# Working through changes to a nanobody against an archaeal Toprim domain-containing protein

The starting design was a 126-residue nanobody (VHH) that sat with all three CDR loops against a mostly helical face of its target, a Toprim domain-containing protein from Archaea. The structures and effects discussed here come from prediction, not measurement, and real binding may differ.

Target sequence: MIEMRGKGSQKEARLERLKEEIIEYIAGVPDCSAADIVHYLSNERRMRNHGLTTRKVGLFIPRYLSDIIGFKLDNTTGKRLYRVAA

Starting nanobody: DVQLVESGGGLVQAGGSLRLSCAASGFIFKYQAMYWGRQAPGKGREWVSGISFSGSRTAYASSVKGRFTISRDNAKNTLYLQMNNLKPEDTALYYCVKRVRPGGSLDEIDDKNAYWGQGTQVTVSS

The predicted pose of the binder on its target:
Amino acid sequence: MIEMRGKGSQKEARLERLKEEIIEYIAGVPDCSAADIVHYLSNERRMRNHGLTTRKVGLFIPRYLSDIIGFKLDNTTGKRLYRVAA
Amino acid sequence: DVQLVESGGGLVQAGGSLRLSCAASGFIFKYQAMYWGRQAPGKGREWVSGISFSGSRTAYASSVKGRFTISRDNAKNTLYLQMNNLKPEDTALYYCVKRVRPGGSLDEIDDKNAYWGQGTQVTVSS
Repeated sequence: MIEMRGKGSQKEARLERLKEEIIEYIAGVPDCSAADIVHYLSNERRMRNHGLTTRKVGLFIPRYLSDIIGFKLDNTTGKRLYRVAA
Repeated sequence: DVQLVESGGGLVQAGGSLRLSCAASGFIFKYQAMYWGRQAPGKGREWVSGISFSGSRTAYASSVKGRFTISRDNAKNTLYLQMNNLKPEDTALYYCVKRVRPGGSLDEIDDKNAYWGQGTQVTVSS
């Protein structure tokens, strides 16, 4: 394993941290939207590096967290409301 | 309903050890950060230690660092505090703590934004 070298190792650590932050928030605030998640992460000092958007969260969750995170659609808005999968 | 049930307290001589446990239910324990707090006689509640949901990150109050170890078993929904080299000033009611809302630092708890268990008494004789 060569994960402790270069930008690849830093990128992997940041990815794992982002996964943990998203999982923890959704587990504590079920049925939240991508906008709620972005608002939470923007208030955390760890996410000061910018660039996180509702679109990016909406692509991130199915790509990396589909085994852990599911959603239902809000009947009125059609937005995804996330929760930990059973 | 969030339930936090502490156990493992008792009377111990200075220099001794105790292991506290907290059985948790009513929330998804394996995805929530957890904390230990304490309240010494005549004092306010004090943060002692915190642990991330995966266990990969921990934090300790300076007064206990190096002597106390926080850990968790997510399969058993249980939080632990191993307390070594106990001192009379560690005498307190010890609480298992969960934030009402997710996020925040491992190294502090807002008393008003957290669930606290009933506590388990630790008494350290000199």

Numbering runs sequentially along each chain, not by an antibody scheme. CDR1 lay against the target's Ile23, Glu24, Ala27, Ile68 and Val84. CDR2 covered target Arg17, Glu20, Ile23 and Glu24, while CDR3 reached across Glu24, Tyr25, Gly28 and Val29 to Glu44. Every change below was made in the nanobody, and each variant was compared with the baseline, meaning the best design up to that point.

## 1. Gln32→Trp, Ser54→Tyr and Arg57→Tyr

Gln32 in CDR1 hydrogen-bonded to the backbone of target Glu24. In CDR2, Ser54 hydrogen-bonded to target Glu20, and Arg57 rested against the similarly charged target Arg17.

Predicted binding was weaker, and the variant had no reliable placement on the target. Three aromatic rings may have been too bulky, but the changes could not be judged separately.

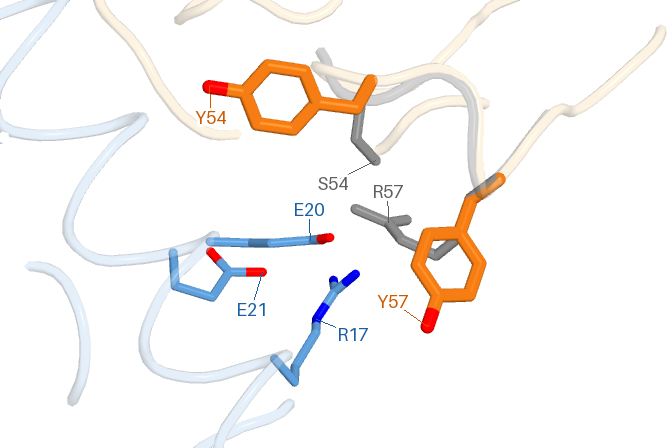
Arg57→Tyr and Ser54→Tyr overlaid on the baseline pose near target Arg17, Glu20 and Glu21, with old side chains gray, new ones orange and target residues blue. These views use one predicted model apiece and draw its polar contacts as dashes; the text follows the consensus of the predictions, so the two can differ.

## 2. Ala33→His

Ala33 in CDR1 made a backbone hydrogen bond to target Glu24. With histidine there, the nanobody was predicted to bind worse and could not be positioned with confidence. A backbone bond requires a close approach, which probably left little room for a ring.

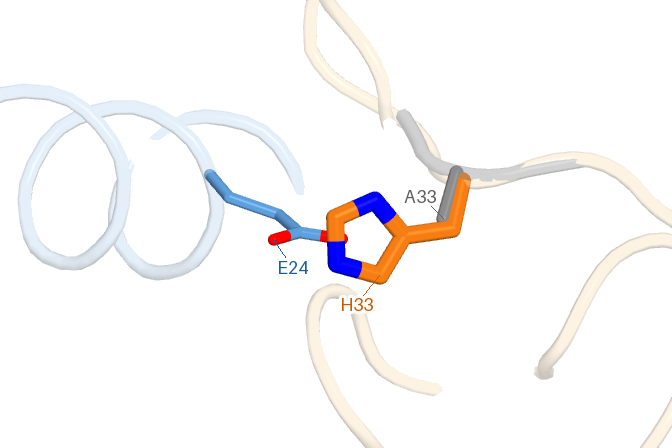
Ala33→His overlaid on the baseline pose beside target Glu24.

## 3. Gly103→Lys

Gly103 in CDR3 only grazed target Glu24, Tyr40 and Glu44. Predicted binding became much stronger, and this variant became the baseline.

The lysine itself made only slight contact with target Tyr40 and Glu44, while the nanobody's Arg101 gained a hydrogen bond to target Tyr25. A positive charge plausibly suited this acidic surface, and replacing glycine may have steadied the loop, but the lysine's direct contacts did not explain so large a gain.

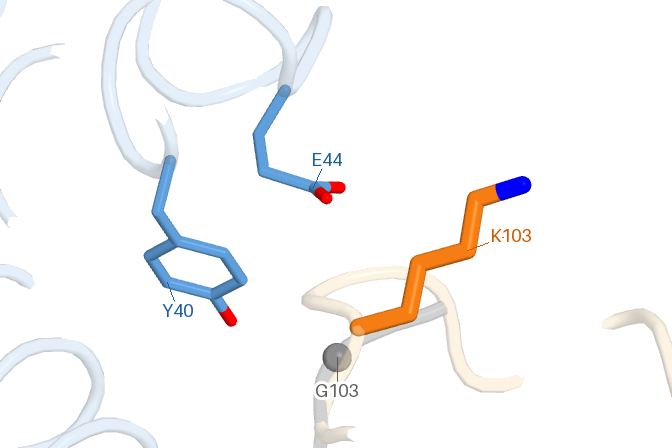
Gly103→Lys near target Tyr40 and Glu44.

## 4. Gln32→Leu

Gln32 still held its hydrogen bond to the backbone of target Glu24. The leucine variant was predicted to bind better and took over as the baseline.

Leu32 packed against target Ala27, which the nanobody's Tyr31 stopped touching. A salt bridge that the previous baseline had between nanobody Arg57 and target Glu21 also disappeared. Covering the alanine's methyl group with a nonpolar side chain apparently outweighed these losses and that of the hydrogen bond.

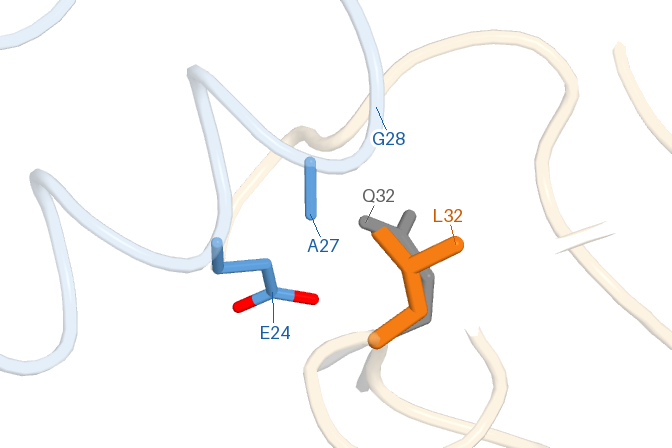
Gln32→Leu beside target Glu24, Ala27 and Gly28.

## 5. Ile28→Glu

Ile28 in CDR1 lay against target Val84, a strand residue. Glutamate weakened predicted binding, so the isoleucine stayed. The new side chain still reached the valine, but a carboxylate is costly to pull out of water, and a hydrophobic neighbor likely offered nothing in return.

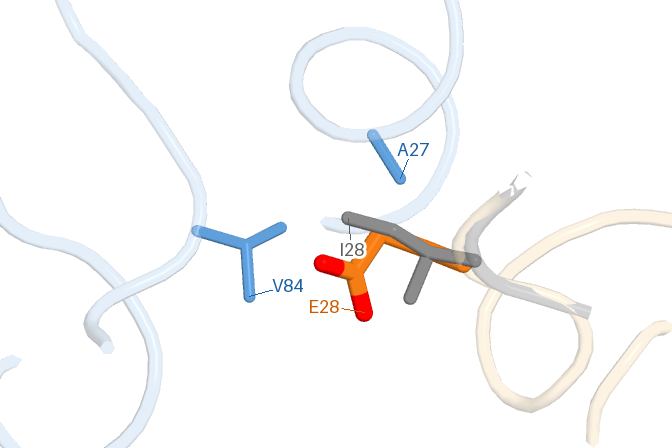
Ile28→Glu near target Ala27 and Val84.

## 6. Phe53→Met, Ser54→Asn and Gly104→Trp

Phe53 in CDR2 covered target Glu20, Ile23 and Glu24, and Ser54 hydrogen-bonded to Glu20. In this baseline, the backbone of Gly104 in CDR3 bonded to target Tyr40.

The combination was predicted to bind worse and was dropped. Met53 kept the same neighbors, Asn54 hardly reached target Glu20, and Trp104 spread over target Arg17, Glu20 and Glu21 with a backbone bond to Glu44. Nanobody Arg57 left target Arg17 for a salt bridge with Glu20, and Lys103 lost a backbone bond to target Arg45. The new contacts evidently did not pay for the losses, though no single change could be blamed.

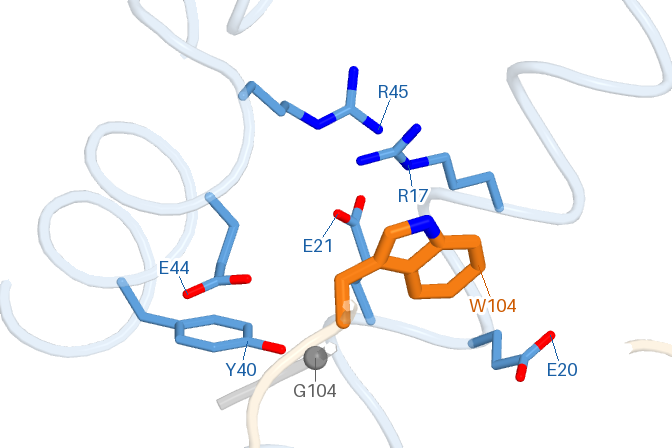
Gly104→Trp among target Arg17, Glu20, Glu21, Tyr40, Glu44 and Arg45.

## 7. Ala33→Ser, Ser54→Thr and Gly104→Leu

Ala33 and Gly104 made backbone hydrogen bonds to target Glu24 and Tyr40, respectively, and Ser54 bonded to target Glu20. Predicted binding was stronger, so all three changes entered the baseline.

Ser33 kept the backbone bond and added another hydrogen bond to target Glu24. Thr54 packed against target Glu20 instead of bonding to it. Leu104 nestled among target Glu21, Tyr40 and Glu44, with its backbone bonded to Glu44, while nanobody Lys103 lost its backbone bond to target Arg45. Both the small hydroxyl and the added packing could have helped, but neither was tested alone.

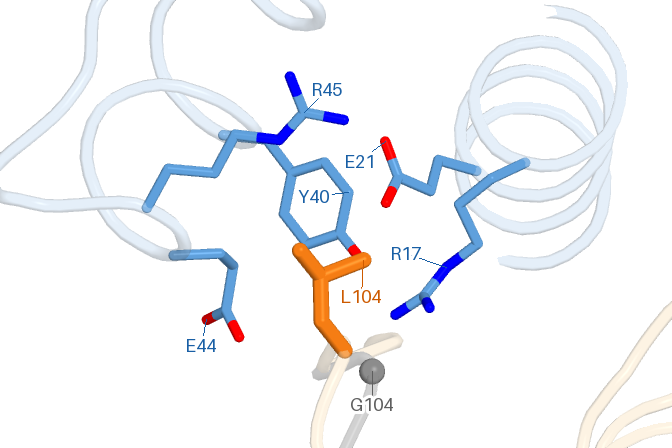
Gly104→Leu among target Arg17, Glu21, Tyr40, Glu44 and Arg45.

## 8. Leu32→Lys, Arg57→Asp and Lys103→Tyr

Leu32 touched target Ala27, Arg57 lay against target Arg17, and Lys103 by now formed a salt bridge with target Glu44.

This variant was predicted to bind far worse, with no dependable pose. Aspartate might seem a natural partner for target Arg17, but it also brought negative charge toward a glutamate-rich helix. Removing the salt bridge and putting a charge at a nonpolar contact were equally plausible causes.

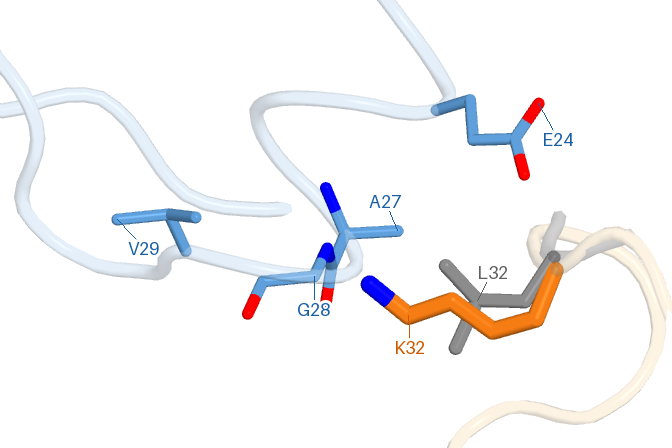
Leu32→Lys overlaid on the baseline pose near target Glu24, Ala27, Gly28 and Val29.

## 9. Ser33→Met

Ser33 gripped target Glu24 through both backbone and side chain. Methionine made predicted binding much weaker and left the pose uncertain. It removed the hydroxyl, but alanine had managed without one, so size was the likelier problem, as with histidine.

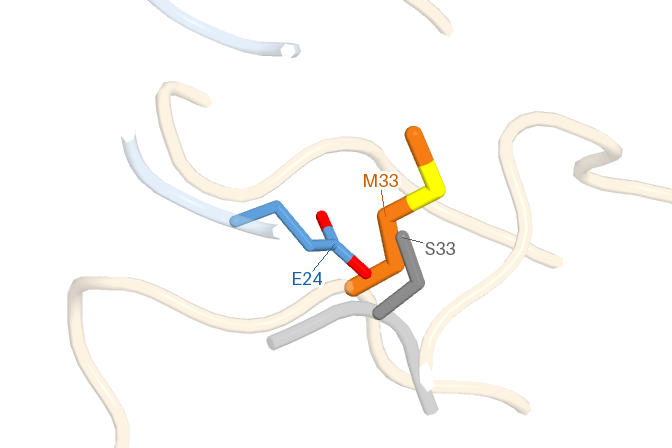
Ser33→Met beside target Glu24.

## 10. Phe53→Val, Ser56→Ala and Pro102→Ile

Phe53 covered target Glu20, Ile23 and Glu24, while Ser56 in CDR2 only brushed Glu20. Pro102 in CDR3 sat against target Glu24, Tyr25 and Gly28.

The result was far weaker predicted binding and no trustworthy complex. Two well-packed rings had gone at once, which seemed more likely to matter than the peripheral serine, though their effects were not separated.

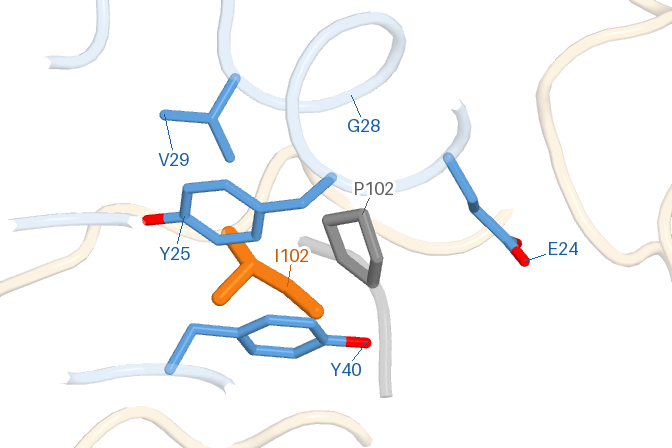
Pro102→Ile overlaid on the baseline pose by target Glu24, Tyr25, Gly28, Val29 and Tyr40.

## 11. Thr54→Val

Thr54 rested on target Glu20. Predicted binding was essentially unchanged, and the baseline kept threonine. Valine, which has nearly the same shape, made the same contact, suggesting that the hydroxyl contributed little here.

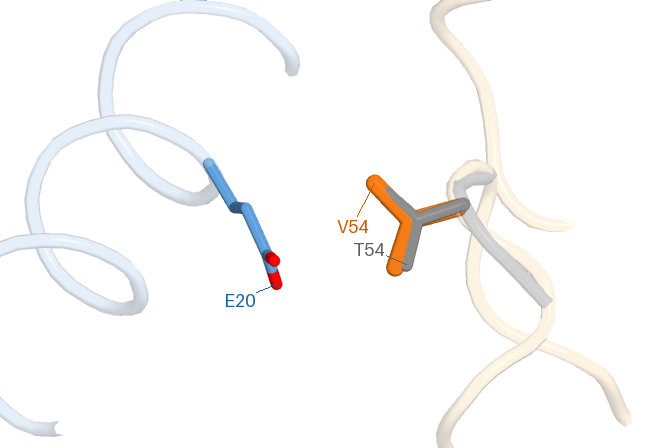
Thr54→Val beside target Glu20.

## 12. Leu104→Val

Leu104 packed among target Glu21, Tyr40 and Glu44 and made a backbone bond to Glu44. The valine variant was predicted to bind about equally well, so leucine remained. All those contacts survived, implying that a somewhat shorter aliphatic side chain was enough.

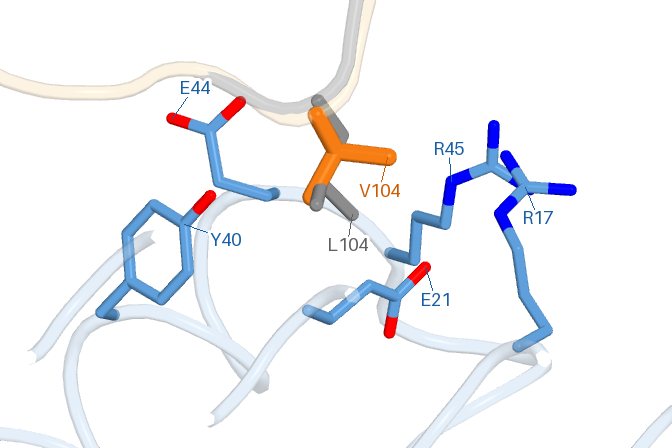
Leu104→Val among target Arg17, Glu21, Tyr40, Glu44 and Arg45.

## 13. Tyr31→Trp, Phe53→Leu and Arg57→Tyr

Tyr31 in CDR1 lay on a hydrophobic patch formed by target Ile23, Ile68 and Val84. Phe53 shared target Ile23 and also covered Glu20 and Glu24, while Arg57 touched target Arg17.

Predicted binding fell sharply, and no convincing pose emerged. Enlarging one aromatic residue while shrinking the other may have spoiled the fit around target Ile23, although the arginine change could also have contributed.

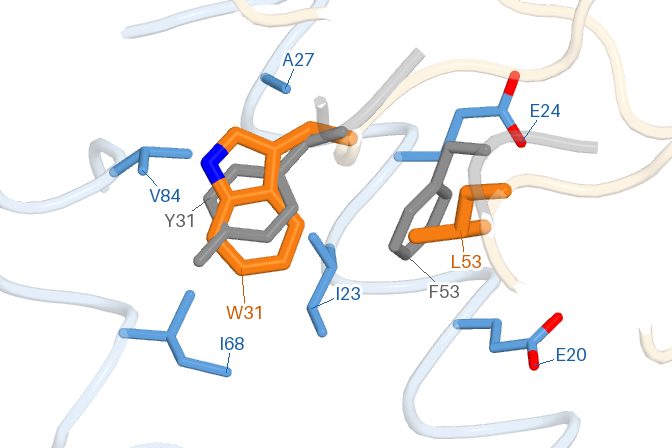
Tyr31→Trp and Phe53→Leu near target Glu20, Ile23, Glu24, Ala27, Ile68 and Val84.

## 14. Pro102→Ala

Pro102 fitted against target Glu24, Tyr25 and Gly28. With this change alone, the nanobody was predicted to bind much worse and lost its well-defined placement. The proline probably both filled the hollow left by the target's glycine and held CDR3 in shape, jobs that alanine would do poorly.

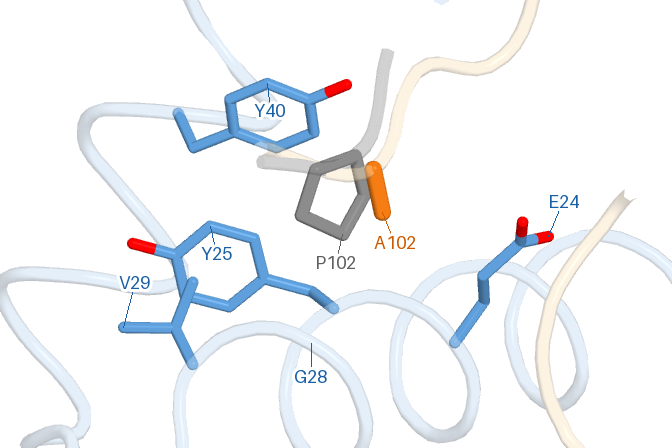
Pro102→Ala by target Glu24, Tyr25, Gly28, Val29 and Tyr40.

## 15. Arg57→Phe, Lys103→Ser and Leu104→Pro

Arg57 lay against target Arg17. Lys103 made its salt bridge to target Glu44, and Leu104 added a backbone bond to that residue while packing against it, Glu21 and Tyr40.

Predicted binding was much weaker, and the nanobody shifted on the target. Phe57 moved onto target Glu20, Ser103 made only glancing contacts, and Pro104 kept the packing but, lacking an amide hydrogen, lost the backbone bond. Nanobody Arg101 also let go of target Tyr25. New CDR1 contacts, Tyr31 with target Ala27 and Leu32 with target Glu24, apparently could not offset the loss of CDR3's polar anchors.

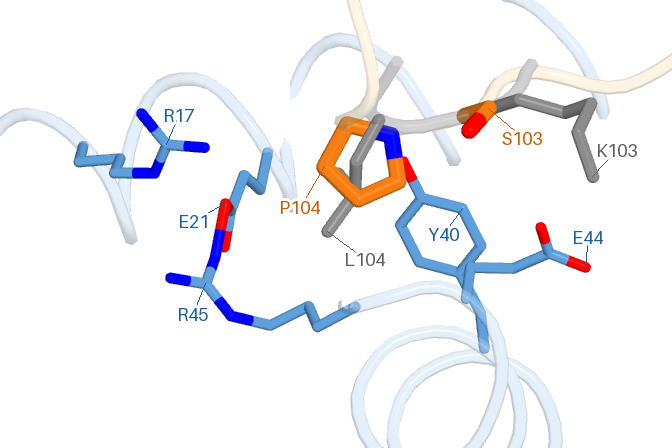
Leu104→Pro and Lys103→Ser near target Arg17, Glu21, Tyr40, Glu44 and Arg45.

## 16. Leu32→Tyr, Ser33→Ile and Leu104→Phe

Leu32 touched target Ala27, Ser33 bonded to target Glu24, and Leu104 sat among target Glu21, Tyr40 and Glu44. This set was predicted to bind far worse and gave no reliable pose. All three side chains grew, and crowding at position 33 would fit the earlier results, though either aromatic ring might have added to it.

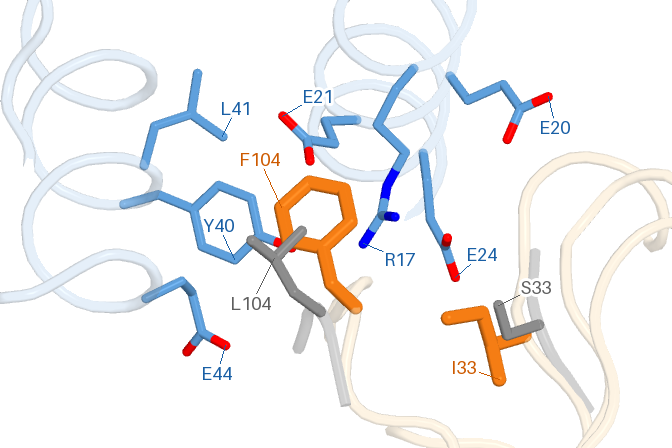
Leu104→Phe and Ser33→Ile overlaid on the baseline pose near target Arg17, Glu20, Glu21, Glu24, Tyr40, Leu41 and Glu44.

## What the predictions favor against this target

The best design was variant 7, carrying Gln32→Leu, Ala33→Ser, Ser54→Thr, Gly103→Lys and Gly104→Leu. Its interface was modelled with confidence, and it was predicted to bind far better than the starting nanobody.

Final nanobody: DVQLVESGGGLVQAGGSLRLSCAASGFIFKYLSMYWGRQAPGKGREWVSGISFTGSRTAYASSVKGRFTISRDNAKNTLYLQMNNLKPEDTALYYCVKRVRPKLSLDEIDDKNAYWGQGTQVTVSS

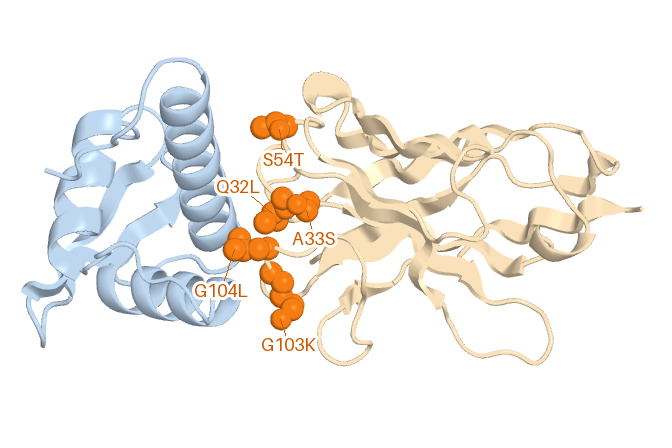
The final complex, with the target pale blue, the nanobody pale orange and the side chains that differ from the start as orange spheres.

The predictions favored a close fit around target Glu24, with a small residue at nanobody position 33, such as serine, and proline at 102. On the hydrophobic side, they favored leucine at 32 against target Ala27 and isoleucine at 28 against Val84. Nanobody Tyr31 and Phe53 covered target Ile23 and its surroundings, though neither was changed alone.

Toward target Glu44, the preferred arrangement was lysine at 103 and leucine or valine at 104, with a backbone free to hydrogen-bond, supported by nanobody Arg101 bonding to target Tyr25. Position 54 accepted threonine or valine equally.

The clearest things to avoid were bulk at 33, a negative charge at 28 and loss of the proline at 102. Aromatic residues at 32 or 104 and replacements for Arg57 appeared only in combinations with weaker predicted binding, so they called for caution, but their individual effects remained unknown.